Client: Which surface of the target does this minibinder cover?

Consultant: The target is a single-stranded DNA-binding protein from Alphaproteobacteria, and the 68-residue helical binder lies across a face of its beta strands, reaching a neighboring helix. The complexes are modeled, so structures and outcomes alike are predictions, not measurements.

Client: Here is the target: MRNIAEFTLIGRVGTIKQVGKTVRVTVCANYPFKDKGGEWKDDQHWNEVTIFTKSIQDYVNEHVSKGDLVHVRGRVRQNSYERDGQRIYTVDLIGLEFGKLAQAAERPAT

And the starting binder: GISLRDFSPNERHVLGMLFRLARRDGETFKRIMRDLRRPNPSMYRKAVAYIKEHGGEDEKRLVREVEQ

In silico complex, binder last:
């Protein structure tokens, strides 16, 4: 039996940035709900995906833009760094599969 | 019949991901298929057709569930 620490995201791309040897992609998974007044509201869950694998970086740079609907799967791990004498703990979402499902809904004006 | 030639490079990439998901995580497979319907109906229709013609039993079953 193998060990598992995985995540899955389906959502819209926010930003794509090169950070050192990595590509960082933010993805919004939206969870709509009805509030007390019966009005639909958005509950937007933003997560940053870190991509180390060069071939996945190339895929993202070639096919993926802000607003696109994507599926991402990968590994979850905790990391840490020191700032101002304190240990700060973070959670890495390491992208290992990345697929563009659909373009952003926006169209050029005519 | 439909073949892989009818898919763009990105569409082939996504189709491959769908086939892997059918064995690992059928609920995510169905969610992706449902999420394709409106924003990318062309890809949705081609994926459904491809799986009905070339897919294994698991992929075909999941597509039928999505169509329900």
């Amino acid at each position: 039996m193998r060990n598992i620490a995985e995540f899955t995201l389906i959502g819209r791309v926010g930003t794509i940035k090169q950070v050192g040897k990595t590509v960082r992609v933010t993805v919004c998974a939206n969870y709509p709900f009805k509030d007390k007044g019966g009005e639909w509201k958005d509950d937007q869950h933003w997560n940053e995906v870190t991509i180390f694998t060069k071939s996945i970086q190339d895929y993202v740079n070639e096919h993926v833009s802000k607003g696109d609907l994507v599926h991402v799967r990968g590994r979850v791990r905790q990391n840490s760094y020191e700032r101002d004498g304190q240990r700060i703990y973070t959670v890495d979402l390491i992208g290992l599969e990345f697929g563009k499902l659909a373009q952003a809904a926006e169209r050029p004006a005519t | 019949g439909i073949s892989l030639r009818d898919f763009s490079p990105n569409e082939r990439h996504v189709l491959g991901m769908l086939f892997r998901l059918a064995r690992r995580d059928g609920e995510t497979f169905k969610r992706i298929m449902r999420d394709l319907r409106r924003p990318n109906p062309s890809m949705y229709r081609k994926a459904v057709a491809y799986i009905k013609e070339h897919g294994g039993e698991d992929e075909k079953r999941l597509v039928r569930e999505v169509e329900q």

How do they meet?

Consultant: On binder helix 1, N10 and H13 hydrogen-bond to the target's backbone, M17 rests on target H71 and G99, and R24 pairs with target E97. Helix 2 covers target I10, H71, L101 and A102. Each mutant is compared with the reference, the best binder so far.

Client: What does V14H do?

Consultant: Predicted affinity falls sharply. V14, on helix 1, only grazes target K100 and L101, and with histidine the binder has no reliable placement. A larger, polar ring may not fit there.

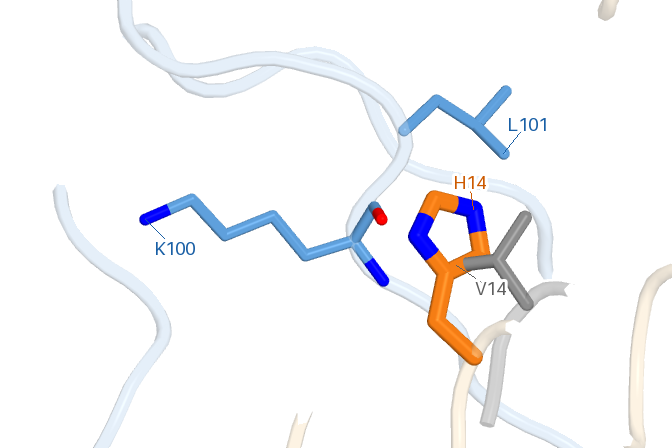
V14H beside target K100 and L101, with the old side chain gray, the new one orange and target residues blue. In every panel, a dashed line is a polar contact in that particular model; some don't hold up in repeat predictions, and the text doesn't count them.

Client: And T28A?

Consultant: Computed binding is about level, so the reference stays. On helix 2, threonine brushes target T8 and H71, while alanine brushes target R73, against which binder R24 stops packing. The threonine seems to contribute little.

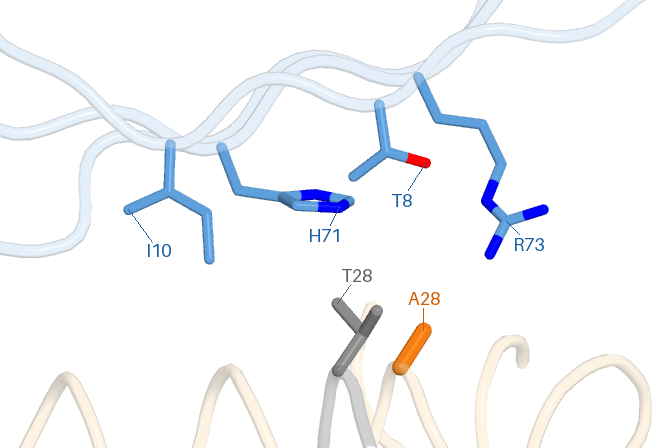
T28A with target T8, I10, H71 and R73.

Client: How does R20F+L36Q fare?

Consultant: It is far inferior by the score, with no dependable binding mode. Binder R20 lies near target E97, and L36 packs against target L101. Losing a complementary charge or making a hydrophobic contact polar could each be responsible.

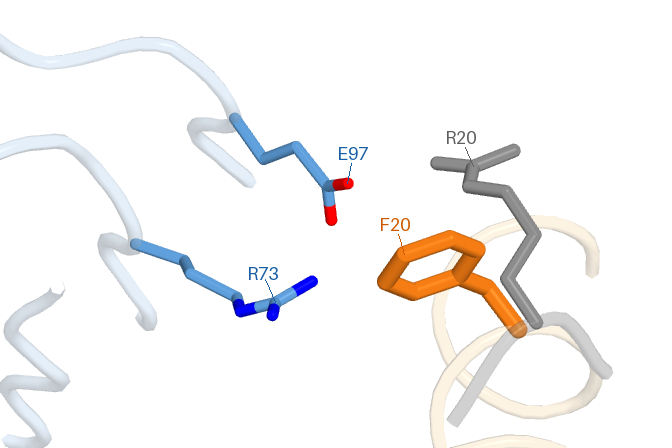
R20F, overlaid on the reference pose, with target R73 and E97.

Client: What about N40E?

Consultant: It is predicted to weaken binding. N40, in a binder loop, hydrogen-bonds to the backbone of target L101, whereas the mutant's placement is uncertain. Glutamate lacks the amide's hydrogen-bond donor, which may be what that backbone needs.

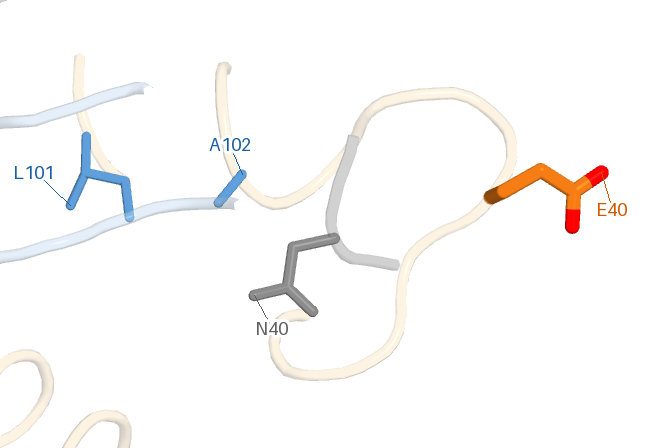
N40E, overlaid on the reference pose, with target L101 and A102.

Client: What happens with N10Y?

Consultant: Computed binding goes down steeply. Binder N10 hydrogen-bonds to target Y59 and the K100 backbone while leaning on H63. Tyrosine yields no convincing pose, probably because its long ring cannot reproduce that compact polar bridge.

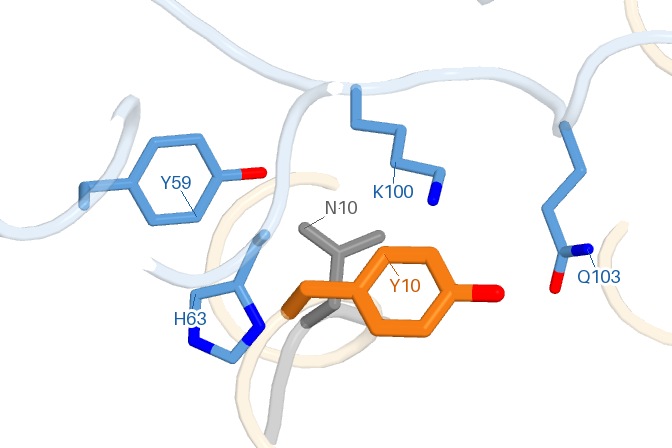
N10Y with target Y59, H63, K100 and Q103.

Client: And N10S+V14F+L21I+R24Y?

Consultant: This mutant is expected to reduce affinity greatly. Helix 1 gives up the N10 amide and R24's salt bridge to target E97, and changes shape where V14 and L21 skim the target. No clear pose remains, and no single mutation can be blamed.

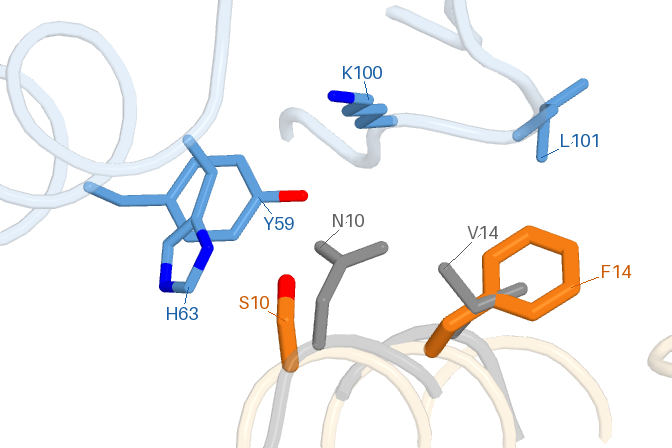
N10S+V14F, overlaid on the reference pose, with target Y59, H63, K100 and L101.

Client: What comes of N10G+M17F?

Consultant: Predicted affinity falls a long way, and the complex is poorly defined. Glycine has no side chain to bridge target Y59 and K100, and a rigid ring may fit target H71 and G99 less well than methionine. Their effects cannot be separated here.

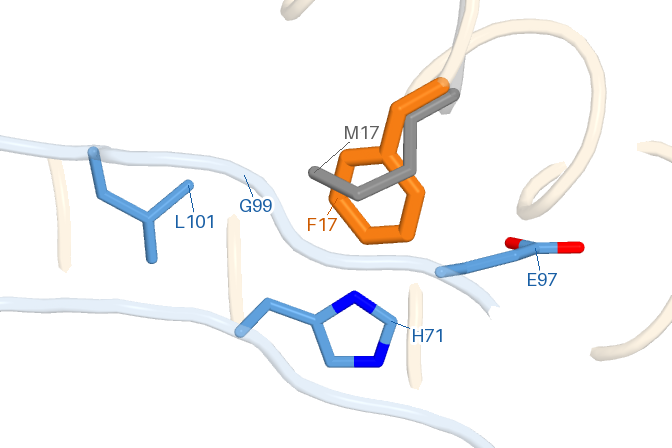
M17F, overlaid on the reference pose, with target H71, E97, G99 and L101.

Client: How about P39E+E59L?

Consultant: It is far superior by the score and becomes the reference. On helix 2, P39 rests against target A102, whereas E39 forms a salt bridge with target R12. Binder position 59, on helix 4, has no lasting target contact with either side chain.

The binder also shifts. Its H13 trades target Y59 and the F98 backbone for a hydrogen bond to H71 and packing against E97 and F98, while its N10 leaves target H63. The new charge pair is a plausible cause of the gain, but neither mutation is tested alone.

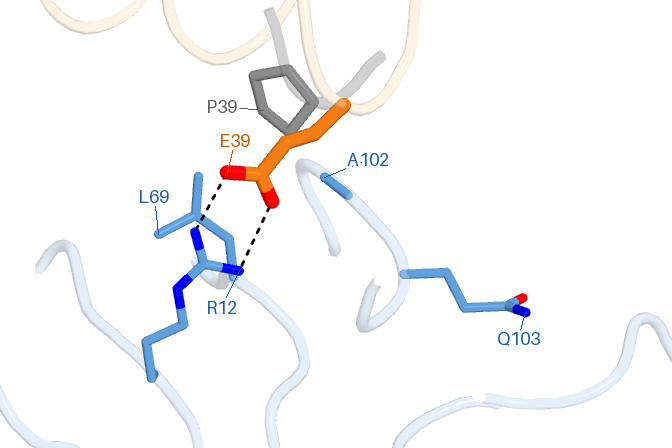
P39E with target R12, L69, A102 and Q103.

Client: What does R23A+E27D change?

Consultant: Predicted affinity holds roughly steady, and the pair is not kept. Neither binder position engages the target consistently, before or after. Binder R38 comes near the like-charged target R12, with no evident net cost.

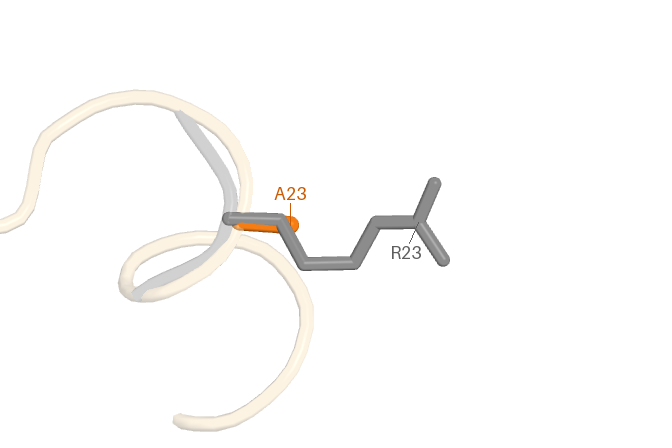
R23A, with no target residue near enough to draw.

Client: And M17I?

Consultant: Computed binding goes up, making this the reference. Methionine lies against target H71 and L101, while isoleucine meets target E97. The pose moves, and binder H13 gives up its newer contacts to regain target Y59 and the F98 backbone, although binder R24 nears the positive target R73. The shorter, branched side chain may let helix 1 seat better.

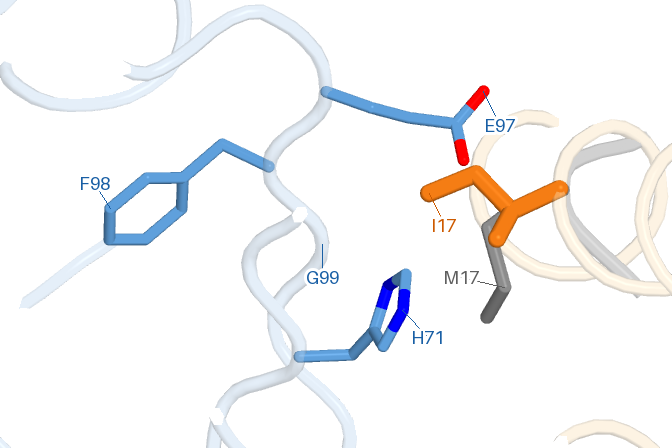
M17I, with the old binder overlaid on the new pose, beside target H71, E97, F98 and G99.

Client: Where does V14D+I17K+E39Y+N40I land?

Consultant: Far inferior by the score, and without a trustworthy pose. Two hydrophobic positions on helix 1 become charged, and the side chains that bond to target R12 and the L101 backbone are replaced. Any of these could contribute.

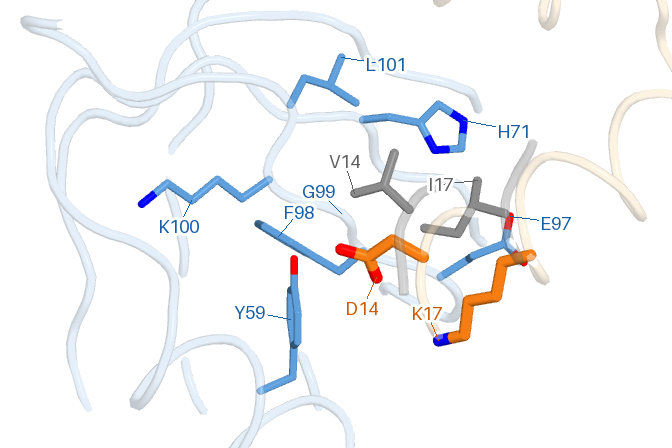
I17K+V14D, overlaid on the reference pose, with target Y59, H71, E97, F98, G99, K100 and L101.

Client: What about T28Y?

Consultant: Computed binding is essentially unchanged, so threonine stays. Where threonine only brushes the surface, tyrosine packs against target I10 and H71 and hydrogen-bonds to the latter. Binder I17 also gains target H71, and binder R31 gains target I10. The contacts do not explain why this brings no benefit.

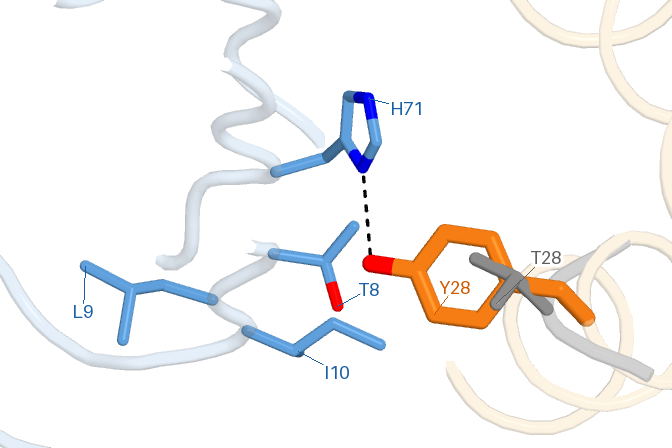
T28Y with target T8, L9, I10 and H71.

Client: And T28E, at the same position?

Consultant: That is expected to reduce affinity. Glutamate makes only glancing contact with target T8, I10 and H71, much like threonine. Since alanine and tyrosine are both tolerated, the likelier problem is charge, with no salt bridge to repay any loss of hydration.

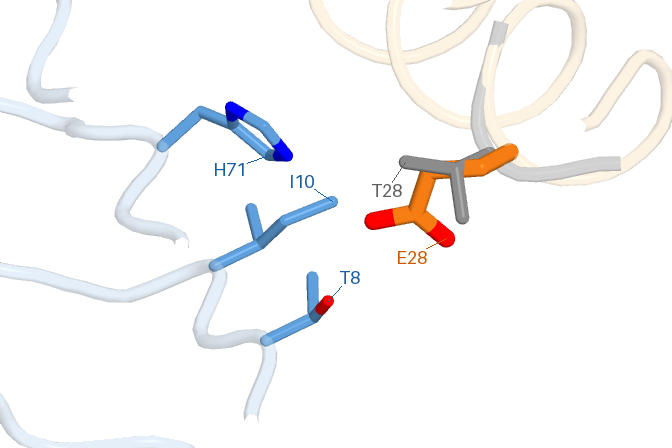
T28E with target T8, I10 and H71.

Client: How does H13F+R31K do?

Consultant: It is predicted to weaken binding severely, and the binder's position becomes uncertain. Phenylalanine cannot make H13's hydrogen bond to the backbone of target F98. That seems more serious than exchanging positive residues at the fringe of target I10, though the pair does not isolate it.

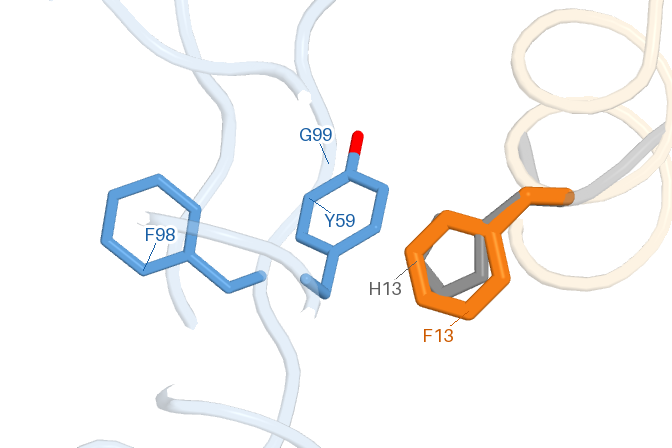
H13F, overlaid on the reference pose, with target Y59, F98 and G99.

Client: What is the result for N10E+P41M?

Consultant: Predicted affinity falls heavily, with no settled pose. Binder P41, on helix 3, makes no sustained target contact, so suspicion rests on replacing the amide between target Y59 and K100 with a longer acid. Losing proline could also alter the binder's backbone.

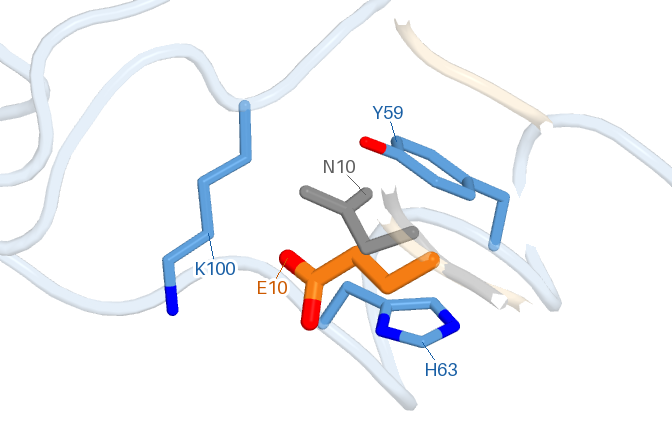
N10E, overlaid on the reference pose, with target Y59, H63 and K100.

Client: And V14Q+I17Y+E39R+N40W?

Consultant: Computed binding goes far down, and no credible arrangement emerges. Larger side chains may crowd target E97, K100 and L101, arginine would face the like charge of target R12, and binder N40's backbone-binding amide is gone. Their individual shares are unknown.

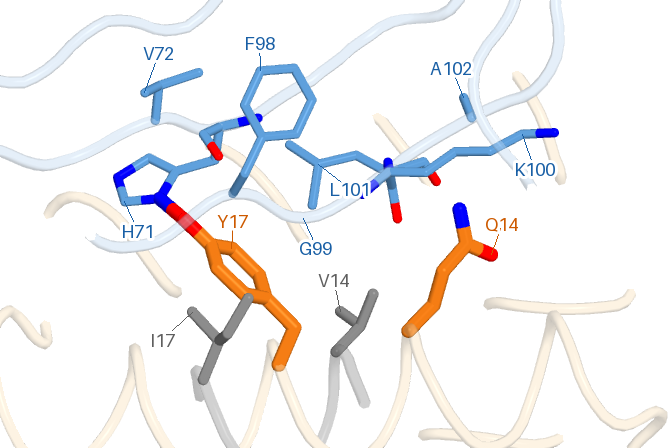
I17Y+V14Q with target H71, V72, F98, G99, K100, L101 and A102.

Client: What about I17M+L21T+D35A+E39Y?

Consultant: This mutant is expected to enhance affinity and becomes the reference. The restored M17 reaches target H71 and G99 as well as E97. T21, like leucine, just skims target H71. A35 stays lightly against target I10 and L69 and now brushes L101 too, while Y39 keeps the packing on target L69 but loses the salt bridge to R12.

Removing two acids beside a hydrophobic patch may help. Still, the gain belongs to the combination, especially since isoleucine outperforms methionine when position 17 changes alone.

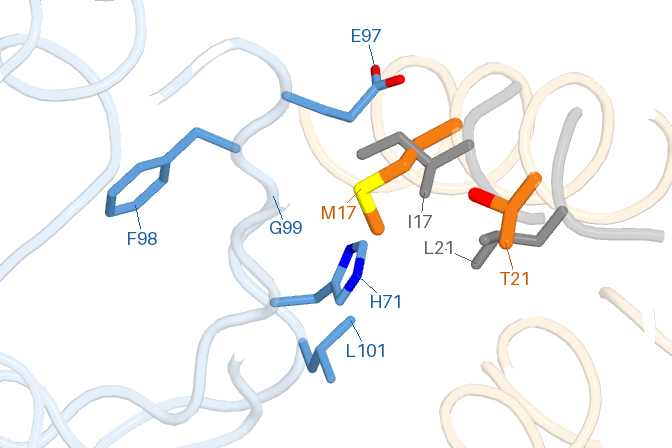
I17M+L21T with target H71, E97, F98, G99 and L101.

Client: Which design is best overall?

Consultant: That one, which is far superior to the start by the score and has a confidently modeled interface. Its net mutations are L21T+D35A+P39Y+E59L, giving: GISLRDFSPNERHVLGMLFRTARRDGETFKRIMRALRRYNPSMYRKAVAYIKEHGGEDLKRLVREVEQ

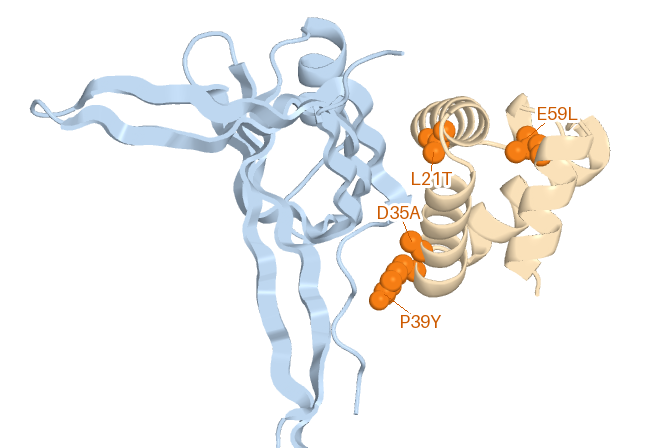
The final complex, with the target pale blue, the binder pale orange and side chains that differ from the start as orange spheres.

Client: So what does this target want from a binder?

Consultant: The predictions favor polar side chains that hydrogen-bond to its strand backbone: binder N10 to target K100, H13 to F98, and N40 to L101, with the first two also touching target Y59. Every mutant replacing one of these is inferior, though only N10 and N40 are changed alone.

Between them, the favored design has hydrophobic packing: methionine or isoleucine at binder position 17, I32 against target H71 and L101, and L36 against that same leucine. Binder position 39 can offer glutamate to target R12 or tyrosine to target L69, depending on the accompanying mutations. An arginine on helix 1, R20 in the final design, pairs with target E97.

The predictions argue against histidine at binder position 14, where valine is the safest choice, and against glutamate at 28 or 40. Aromatic or charged residues at 17 look risky, though only combined mutations test them. Extra contacts alone, as T28Y shows, need not raise predicted affinity.